# Tuning an antibody against a bacterial ribosome-associated protein

The target, a ribosome-associated protein from bacteria: MPPRSPIPQPVIVRAVPIELCQFLKFGGLTGTGGEAKQVISQGLVTLNGTVETQKRKKLLAGDQVTYDGKTLVVALA

The starting antibody Fv: VH: QVQLVQSGAEVKKPGASVKVSCKGSGYTSTDSYIHWVRQAPGQRLEWIGEILPEVSVTKYNQKFKGRVTLTVDISASTAYMELSSLRSEDTAVYYCAREDDDTSIDIWGQGTLVTVSS VL: DVVMTQSPLSLPVTPGEPASISCRSSQSLLLSDGNSSLNWYLQKPGQSPQLLIYGGSNRFSGVPDRFSGSGSGTDFTLKISRVEAEDVGVYYCMQYRNGTFTFGQGTKVEIK

Predicted complex (target, then binder):
């Protein structure tokens, strides 16, 4: 049974590191930064397959972020 | 308190470029996206794009992709929007605005009229 | 893309009477925190927009309590319980779901 987004969707950023909460909002997985921080702290977000609760976790190119059945990957332009 | 003050009105010919500035206080916040929105005469507000200043991460409305560039000078607390290959349809008031974590876009600059005429 | 539709587009009002403006989205605007990704703005003549309501129903700081927002999902309403002369202008709804931002057509409120 595949998840709703089995193929990670690249999200192009011009620089890394980018914070996990910034990436959730920038990539459209949340509508606000406040929502992003809340869902991260609640343990609803995984980074590279592992639950991540640090709201400002620094992300690098290739990192995969999953929330609500969608997976995004940080892609450096 | 956050205030956004924009550069003055511009008159341009078709095919030229325009660069509008937006100076704010509190620009060093990593959570404060700066947005650009325009309003052509008698038309609705139209989102152009956003930039997160510290890392210069940008996203653009697909309508403007390839013609708009958003930048920031953190030391001057100033964001810029450059729109190239201007057309008469680009005549509008251009606003910068701040995004807040809880309210989304909440504080707006005073607007900059850009007139494109032949 | 999320399409935002306002009605009415023109709303002549008598001071002291209530007014109601509708906004409908083509997609649900509900966020995971229980708020809706919808704001209301007033653009007074010759001014930049000002935030009135955020998250579907929360009044922004300094906004008079005669303004209220309600609704969720796809259907939203801005109400003014007693219209004052200073309330004239164009009211816009804006969605911010999924990292895009779109405005409704605007509702022009003017004294009749």
């Amino acid at each position: 049974m595949p998840p709703r987004s089995p193929i990670p969707q690249p999200v192009i950023v011009r620089a890394v590191p980018i914070e996990l909460c910034q990436f959730l909002k920038f990539g459209g997985l949340t509508g606000t930064g406040g929502e992003a921080k809340q869902v991260i702290s609640q343990g609803l977000v995984t980074l590279n397959g592992t639950v991540e609760t640090q709201k400002r976790k620094k992300l690098l190119a290739g990192d995969q972020v999953t929330y609500d059945g969608k997976t995004l990957v940080v892609a450096l332009a | 308190q956050v205030q956004l003050v924009q550069s003055g009105a511009e008159v341009k010919k078709p095919g030229a470029s325009v660069k509008v500035s937006c100076k704010g206080s509190g620009y060093t916040s990593t959570d404060s996206y700066i947005h650009w929105v325009r309003q052509a005469p008698g038309q609705r507000l139209e989102w152009i794009g956003e930039i997160l200043p510290e890392v210069s991460v940008t996203k653009y409305n697909q309508k403007f992709k390839g013609r708009v560039t958003l930048t920031v000078d953190i030391s001057a607390s100033t964001a810029y929007m450059e729109l190239s290959s201007l057309r008469s349809e680009d005549t509008a008031v251009y606003y910068c605005a701040r995004e807040d974590d809880d309210t989304s876009i909440d504080i707006w600059g005073q607007g900059t009229l850009v007139t494109v005429s032949s | 893309d999320v399409v935002m539709t306002q009605s009415p587009l023109s709303l002549p009002v008598t001071p002291g009477e209530p007014a109601s403006i509708s906004c409908r989205s083509s997609q649900s605007l509900l966020l995971s925190d229980g708020n809706s990704s919808l704001n209301w703005y007033l653009q007074k003549p010759g001014q930049s927009p000002q935030l009135l309501i955020y998250g579907g129903s929360n009044r922004f700081s300094g906004v008079p309590d005669r303004f209220s927002g309600s609704g969720s999902g796809t259907d939203f309403t801005l109400k003014i319980s007693r219209v004052e002369a200073e309330d004239v202008g164009v009211y816009y709804c804006m969605q911010y779901r999924n990292g895009t931002f779109t405005f409704g057509q605007g509702t022009k409120v003017e004294i009749k």

The site spans two helical stretches, one bearing Q22, K25 and F26 and the other running from G33 to Q42, plus the connecting loop and outlying residues such as R56, Y67 and D68.

Antibody residues are marked HC (heavy chain) or LC (light chain) and numbered sequentially along each chain; unmarked residues are the target's. All structures and binding effects here come from computation, and none has been measured. Each mutant is built on, and compared with, the current lead, which only a predicted improvement replaces.

## Around F26 and K37

What does HC V57->L do, where valine rests against V13, I18 and F26?

Prediction: Computed binding goes up, and this becomes the current lead. Leucine keeps V13 and F26 but leaves I18, so the contacts alone don't explain the gain.

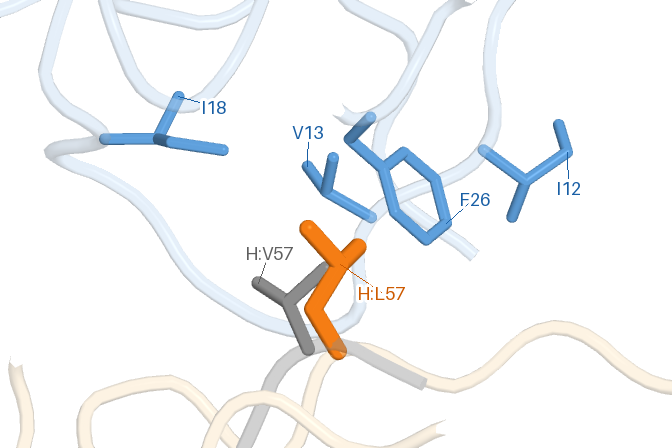
HC V57->L near I12, V13, I18 and F26, with the old side chain gray, the new one orange and target residues blue. The close-ups each come from a single predicted structure, whose polar contacts are dashed; some don't hold up in repeat predictions, and the text doesn't count them.

What about LC G99->Q, at a glycine that grazes G28?

Prediction: The substitution is computed to be unfavorable. Glutamine reaches K25, perhaps too little compensation for glycine's backbone freedom.

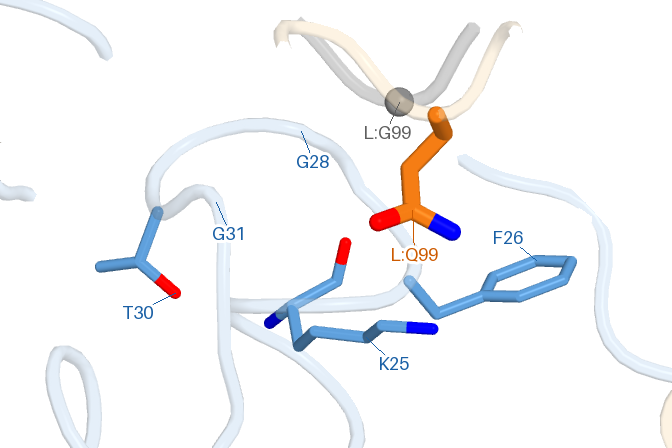
LC G99->Q with K25, F26 and G28.

How does HC L57->V/HC D101->Y/LC R97->L fare? The leucine contacts V13 and F26, the aspartate lies along T32 to G34 and pairs with K37, and the arginine skims G28 to T30.

Prediction: This is expected to be a much weaker binder. No reliable pose emerges. Losing the K37 salt bridge is a plausible cause, but no substitution is isolated.

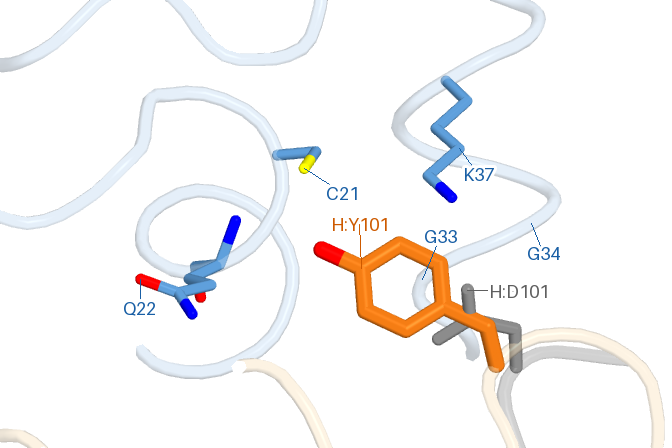
HC D101->Y with Q22, G33, G34 and K37.

## Along the G33 to Q42 helix

What follows from HC K59->T/HC D102->S/LC D33->F? The lysine lies against F26 and hydrogen-bonds to its backbone, HC D102 brushes T32 and G34, and LC D33 just reaches Q38.

Prediction: The combination is predicted to be beneficial and is carried forward. LC F33 settles against Q38, V39, Q42 and L44, while HC T59 only grazes F26 and HC S102 makes no lasting contact. Covering that partly hydrophobic patch may drive the gain, though any of the three could contribute.

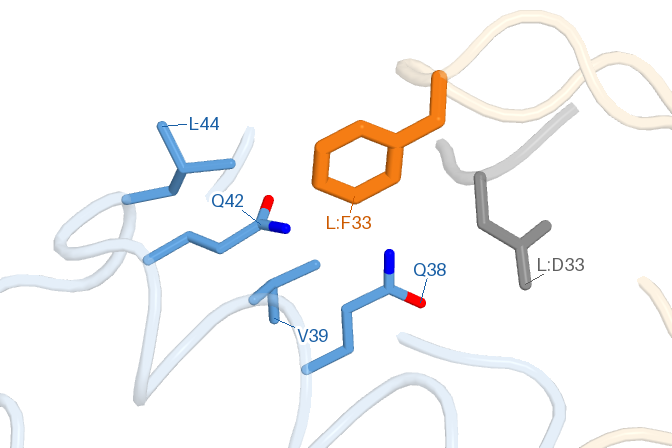
LC D33->F with Q38, V39, Q42 and L44.

And HC T58->N/LC F33->Y/LC Y96->N? The threonine skims F26, the phenylalanine covers that patch, and LC Y96 leans on T32.

Prediction: The mutant is predicted to be neutral and is not kept. LC Y33 contacts E35, Q38 and V39, both asparagines touch the target only lightly, and HC E99 loses its salt bridge with K25. Gains and losses may cancel.

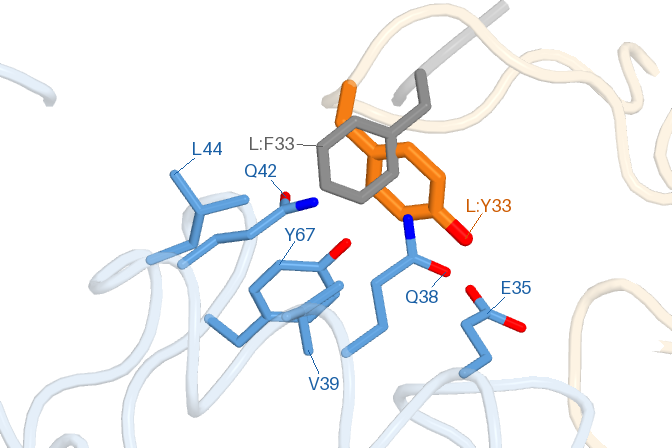
LC F33->Y with E35, Q38, V39, Q42 and L44.

What happens with HC T59->K/HC D101->S/LC N35->T? The threonine grazes F26, the aspartate contacts G34 and pairs with K37, and the asparagine has no stable partner on the target.

Prediction: Computed binding goes down. HC K59 regains its F26 contacts, HC S101 lies along T32 to G34, and LC T35 stays uninvolved. The missing K37 salt bridge seems the likeliest cost.

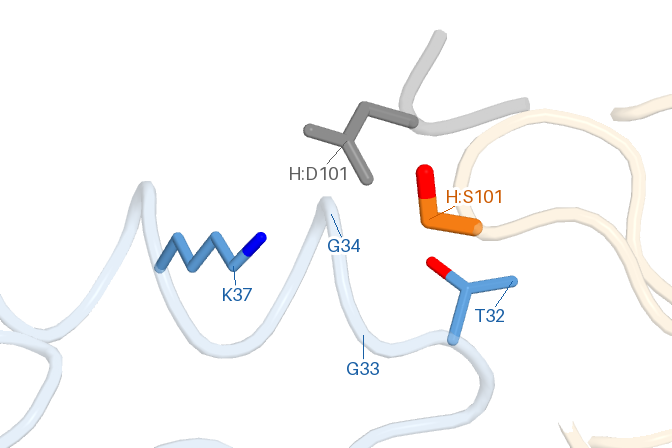
HC D101->S with T32, G33, G34 and K37.

## The connecting loop and its flanks

What comes of LC Y96->H/LC G99->R, where tyrosine rests on T32 and glycine now brushes T30 and G31?

Prediction: This is expected to be a stronger binder and becomes the current lead. Histidine keeps T32 and hydrogen-bonds to E35, while arginine hydrogen-bonds to the F26 backbone, which the earlier glutamine did not. Either bond could help, as could shifts nearby: LC L31 gains V39 and Y67, and LC S32 trades Y67 for Q42, although LC F33 lets go of Q38 and V39.

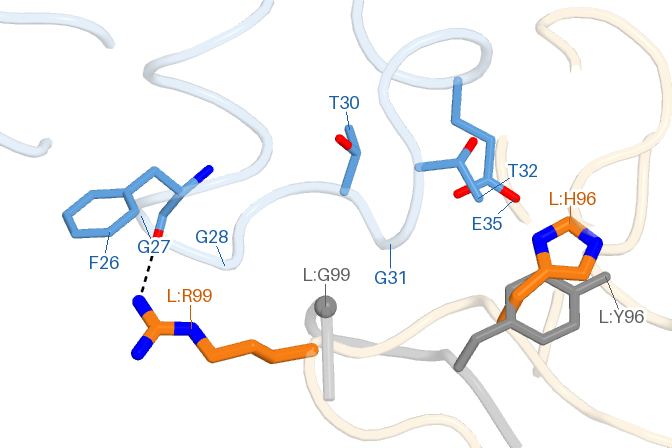
LC Y96->H/LC G99->R with F26, G31, T32 and E35.

How about HC D101->R/LC R97->N? The aspartate pairs with K37, and LC R97 now pairs with D68 and hydrogen-bonds to the backbone at L29 and G31.

Prediction: The pair is predicted to be strongly deleterious. The antibody cannot be placed with confidence. Arginine beside K37 would probably be repelled, and neutral asparagine cannot form a salt bridge with D68; either may be responsible.

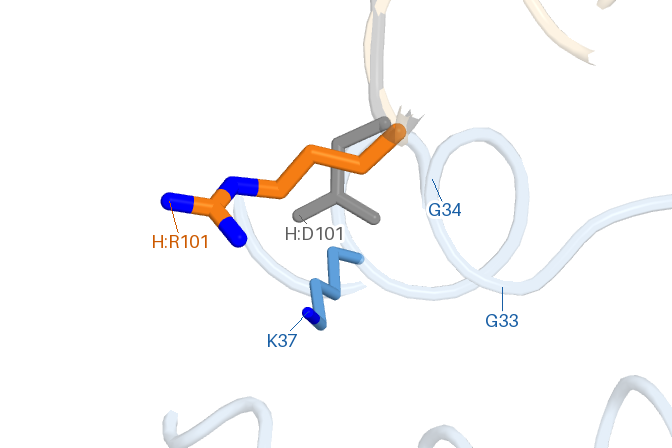
HC D101->R, laid onto the earlier design's pose, with G33, G34 and K37.

## Around K25 and R56

Does HC E54->D matter? This glutamate pairs with R56 but also sits near the like-charged E19.

Prediction: Computed binding is about unchanged, so glutamate stays. The shorter aspartate merely grazes Q22, probably shedding an attraction and a repulsion together.

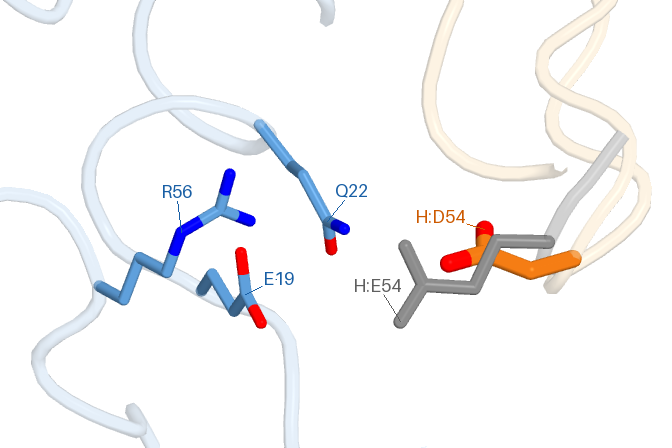
HC E54->D with E19, Q22 and R56.

What does HC Y33->F do to a ring lying against K25?

Prediction: Computed binding goes down sharply. Phenylalanine contacts K25 and F26, but the pose shifts and HC E99 loses its hold on T32 and G33. The hydroxyl may help position the antibody, though the tyrosine's own contacts don't show how.

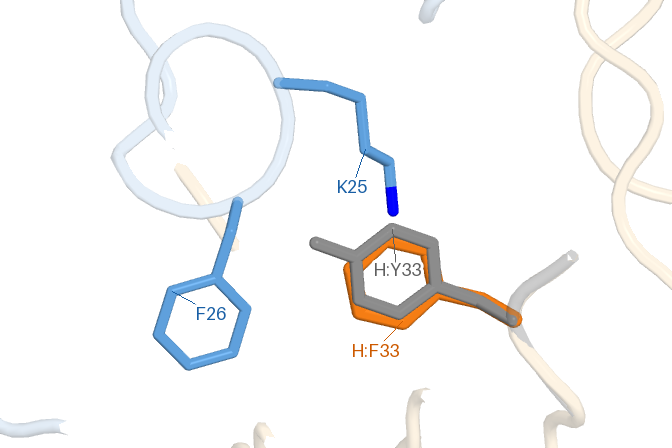
HC Y33->F with K25 and F26, the old binder laid onto the new pose.

What of HC E99->N/LC R97->D/LC R99->L? The glutamate pairs with K25 and contacts T32 and G33, LC R97 holds L29, G31 and D68, and LC R99 bonds to the F26 backbone.

Prediction: The set is computed to be highly unfavorable. It yields no trustworthy pose. Removing the charged partners of K25 and D68 while placing an acid near D68 is a likely cause, and leucine's side chain cannot hydrogen-bond.

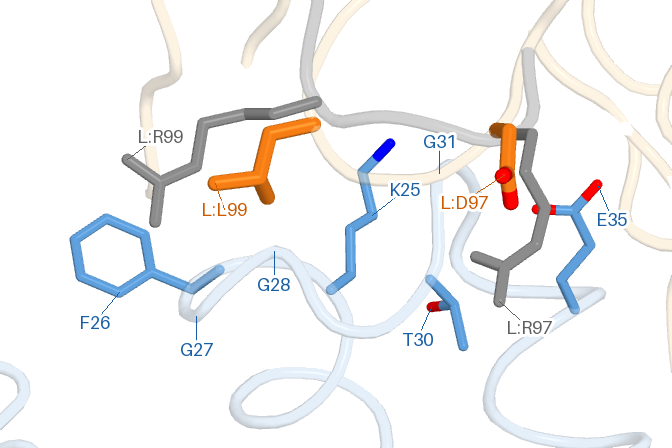
LC R97->D/LC R99->L, laid onto the earlier design's pose, with K25, F26, G28, T30 and G31.

Where does HC Y33->T/HC H35->Q lead, given that the tyrosine presses on K25 and the histidine just reaches it?

Prediction: A much weaker binder is expected. Neither new residue keeps steady contact with the target, and HC E99 again loses T32 and G33. That echo of the phenylalanine mutant suggests the tyrosine matters, without clearing the other substitution.

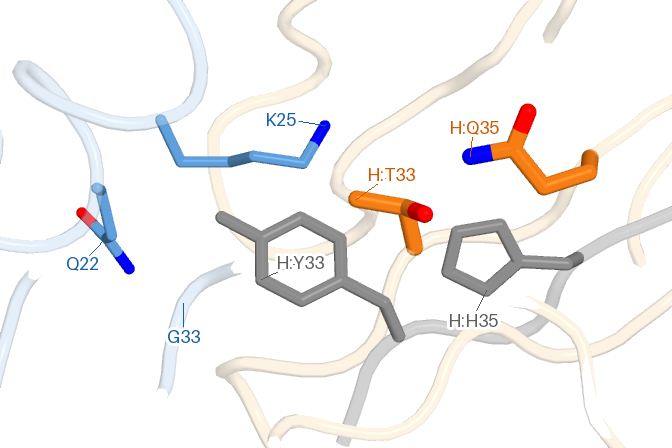
HC Y33->T/HC H35->Q with Q22, K25 and G33.

## Across the site, from E35 to Q22

How does HC Y33->T/HC T58->R/LC S37->R turn out? The tyrosine meets K25, HC T58 skims F26, and the serine hydrogen-bonds to E35.

Prediction: It is predicted to be strongly deleterious. LC R37 forms a salt bridge with E35, but LC H96 loses its bond there. HC T33 scarcely reaches K25 and F26, and HC R58 approaches the positive R14. Tyrosine loss and repulsion may both outweigh the new pairing.

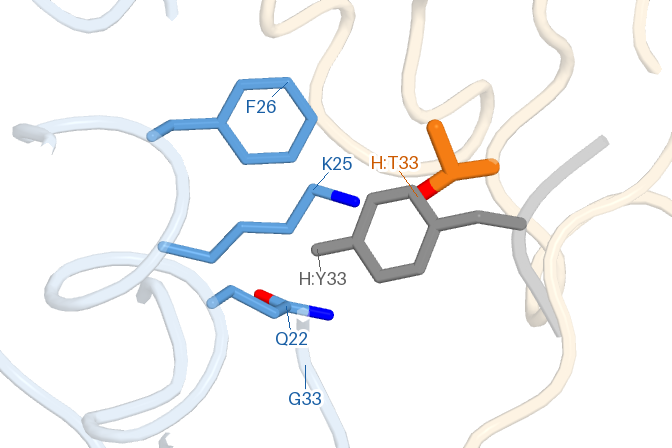
HC Y33->T with Q22, K25, F26 and G33.

What about HC D101->L/LC H96->F? The aspartate contacts G34 and pairs with K37, while the histidine touches T32 and bonds to E35.

Prediction: Computed binding goes far down. No dependable pose remains, plausibly because these nonpolar side chains cannot supply the salt bridge or the hydrogen bond.

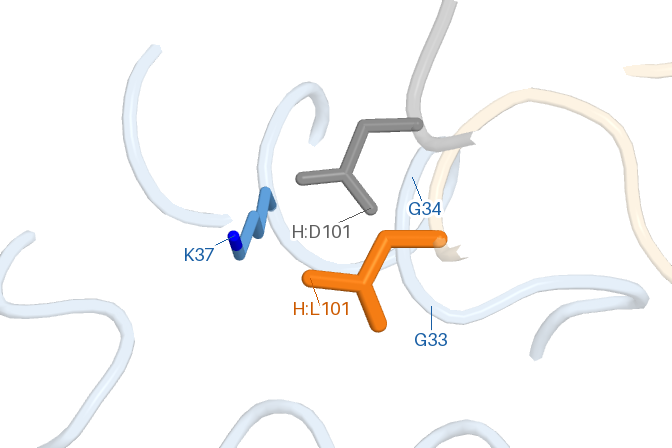
HC D101->L with G33, G34 and K37.

And HC D31->T/HC L52->I, where aspartate pairs with R56 and leucine rests on Q22?

Prediction: The pair is computed to be unfavorable. Isoleucine still meets Q22, but threonine has no lasting contact, which points to the lost R56 salt bridge. LC L31 and LC S32 also rearrange their contacts, so the cause is uncertain.

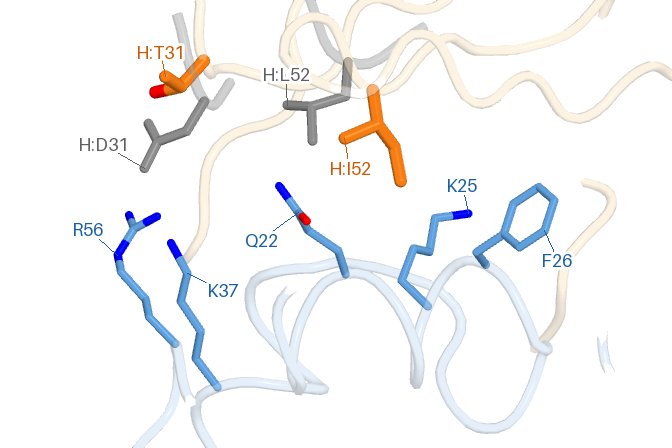
HC D31->T/HC L52->I with Q22, K25, F26, K37 and R56.

## What the target wants

The best design carries HC V57->L/HC K59->T/HC D102->S/LC D33->F/LC Y96->H/LC G99->R. It is expected to be a much stronger binder than the start, and its interface is modelled with confidence.

Its sequence: VH: QVQLVQSGAEVKKPGASVKVSCKGSGYTSTDSYIHWVRQAPGQRLEWIGEILPEVSLTTYNQKFKGRVTLTVDISASTAYMELSSLRSEDTAVYYCAREDDSTSIDIWGQGTLVTVSS VL: DVVMTQSPLSLPVTPGEPASISCRSSQSLLLSFGNSSLNWYLQKPGQSPQLLIYGGSNRFSGVPDRFSGSGSGTDFTLKISRVEAEDVGVYYCMQHRNRTFTFGQGTKVEIK

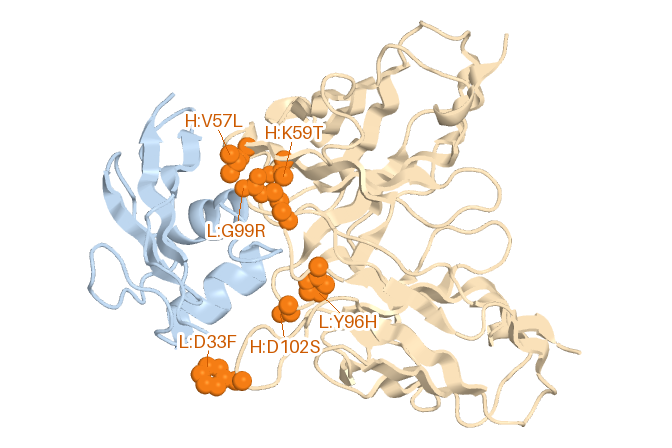
The whole final complex, target pale blue and antibody pale orange, with side chains that differ from the start as orange spheres.

The predictions favor complementary charges: acids at HC E50 and HC E99 for K25, HC D101 for K37 and HC D31 for R56, and a base at LC R97 for D68. This rests on modelled contacts and combined substitutions, and HC E50 is never varied. The clearest single requirement is tyrosine at HC 33, beside K25, where even phenylalanine is predicted to cost heavily.

Around that core, they favor leucine at HC 57 against F26. As parts of combinations, they also favor an aromatic ring at LC 33 on the helix bearing Q42, and hydrogen-bond donors at LC 96 and LC 99 for E35 and the F26 backbone.

They argue against replacing the salt-bridging residues of the core with neutral ones, and against bringing like charges near K37, D68 or R14. An added contact is no guarantee either: glutamine at LC 99 reaches K25, yet computed binding goes down.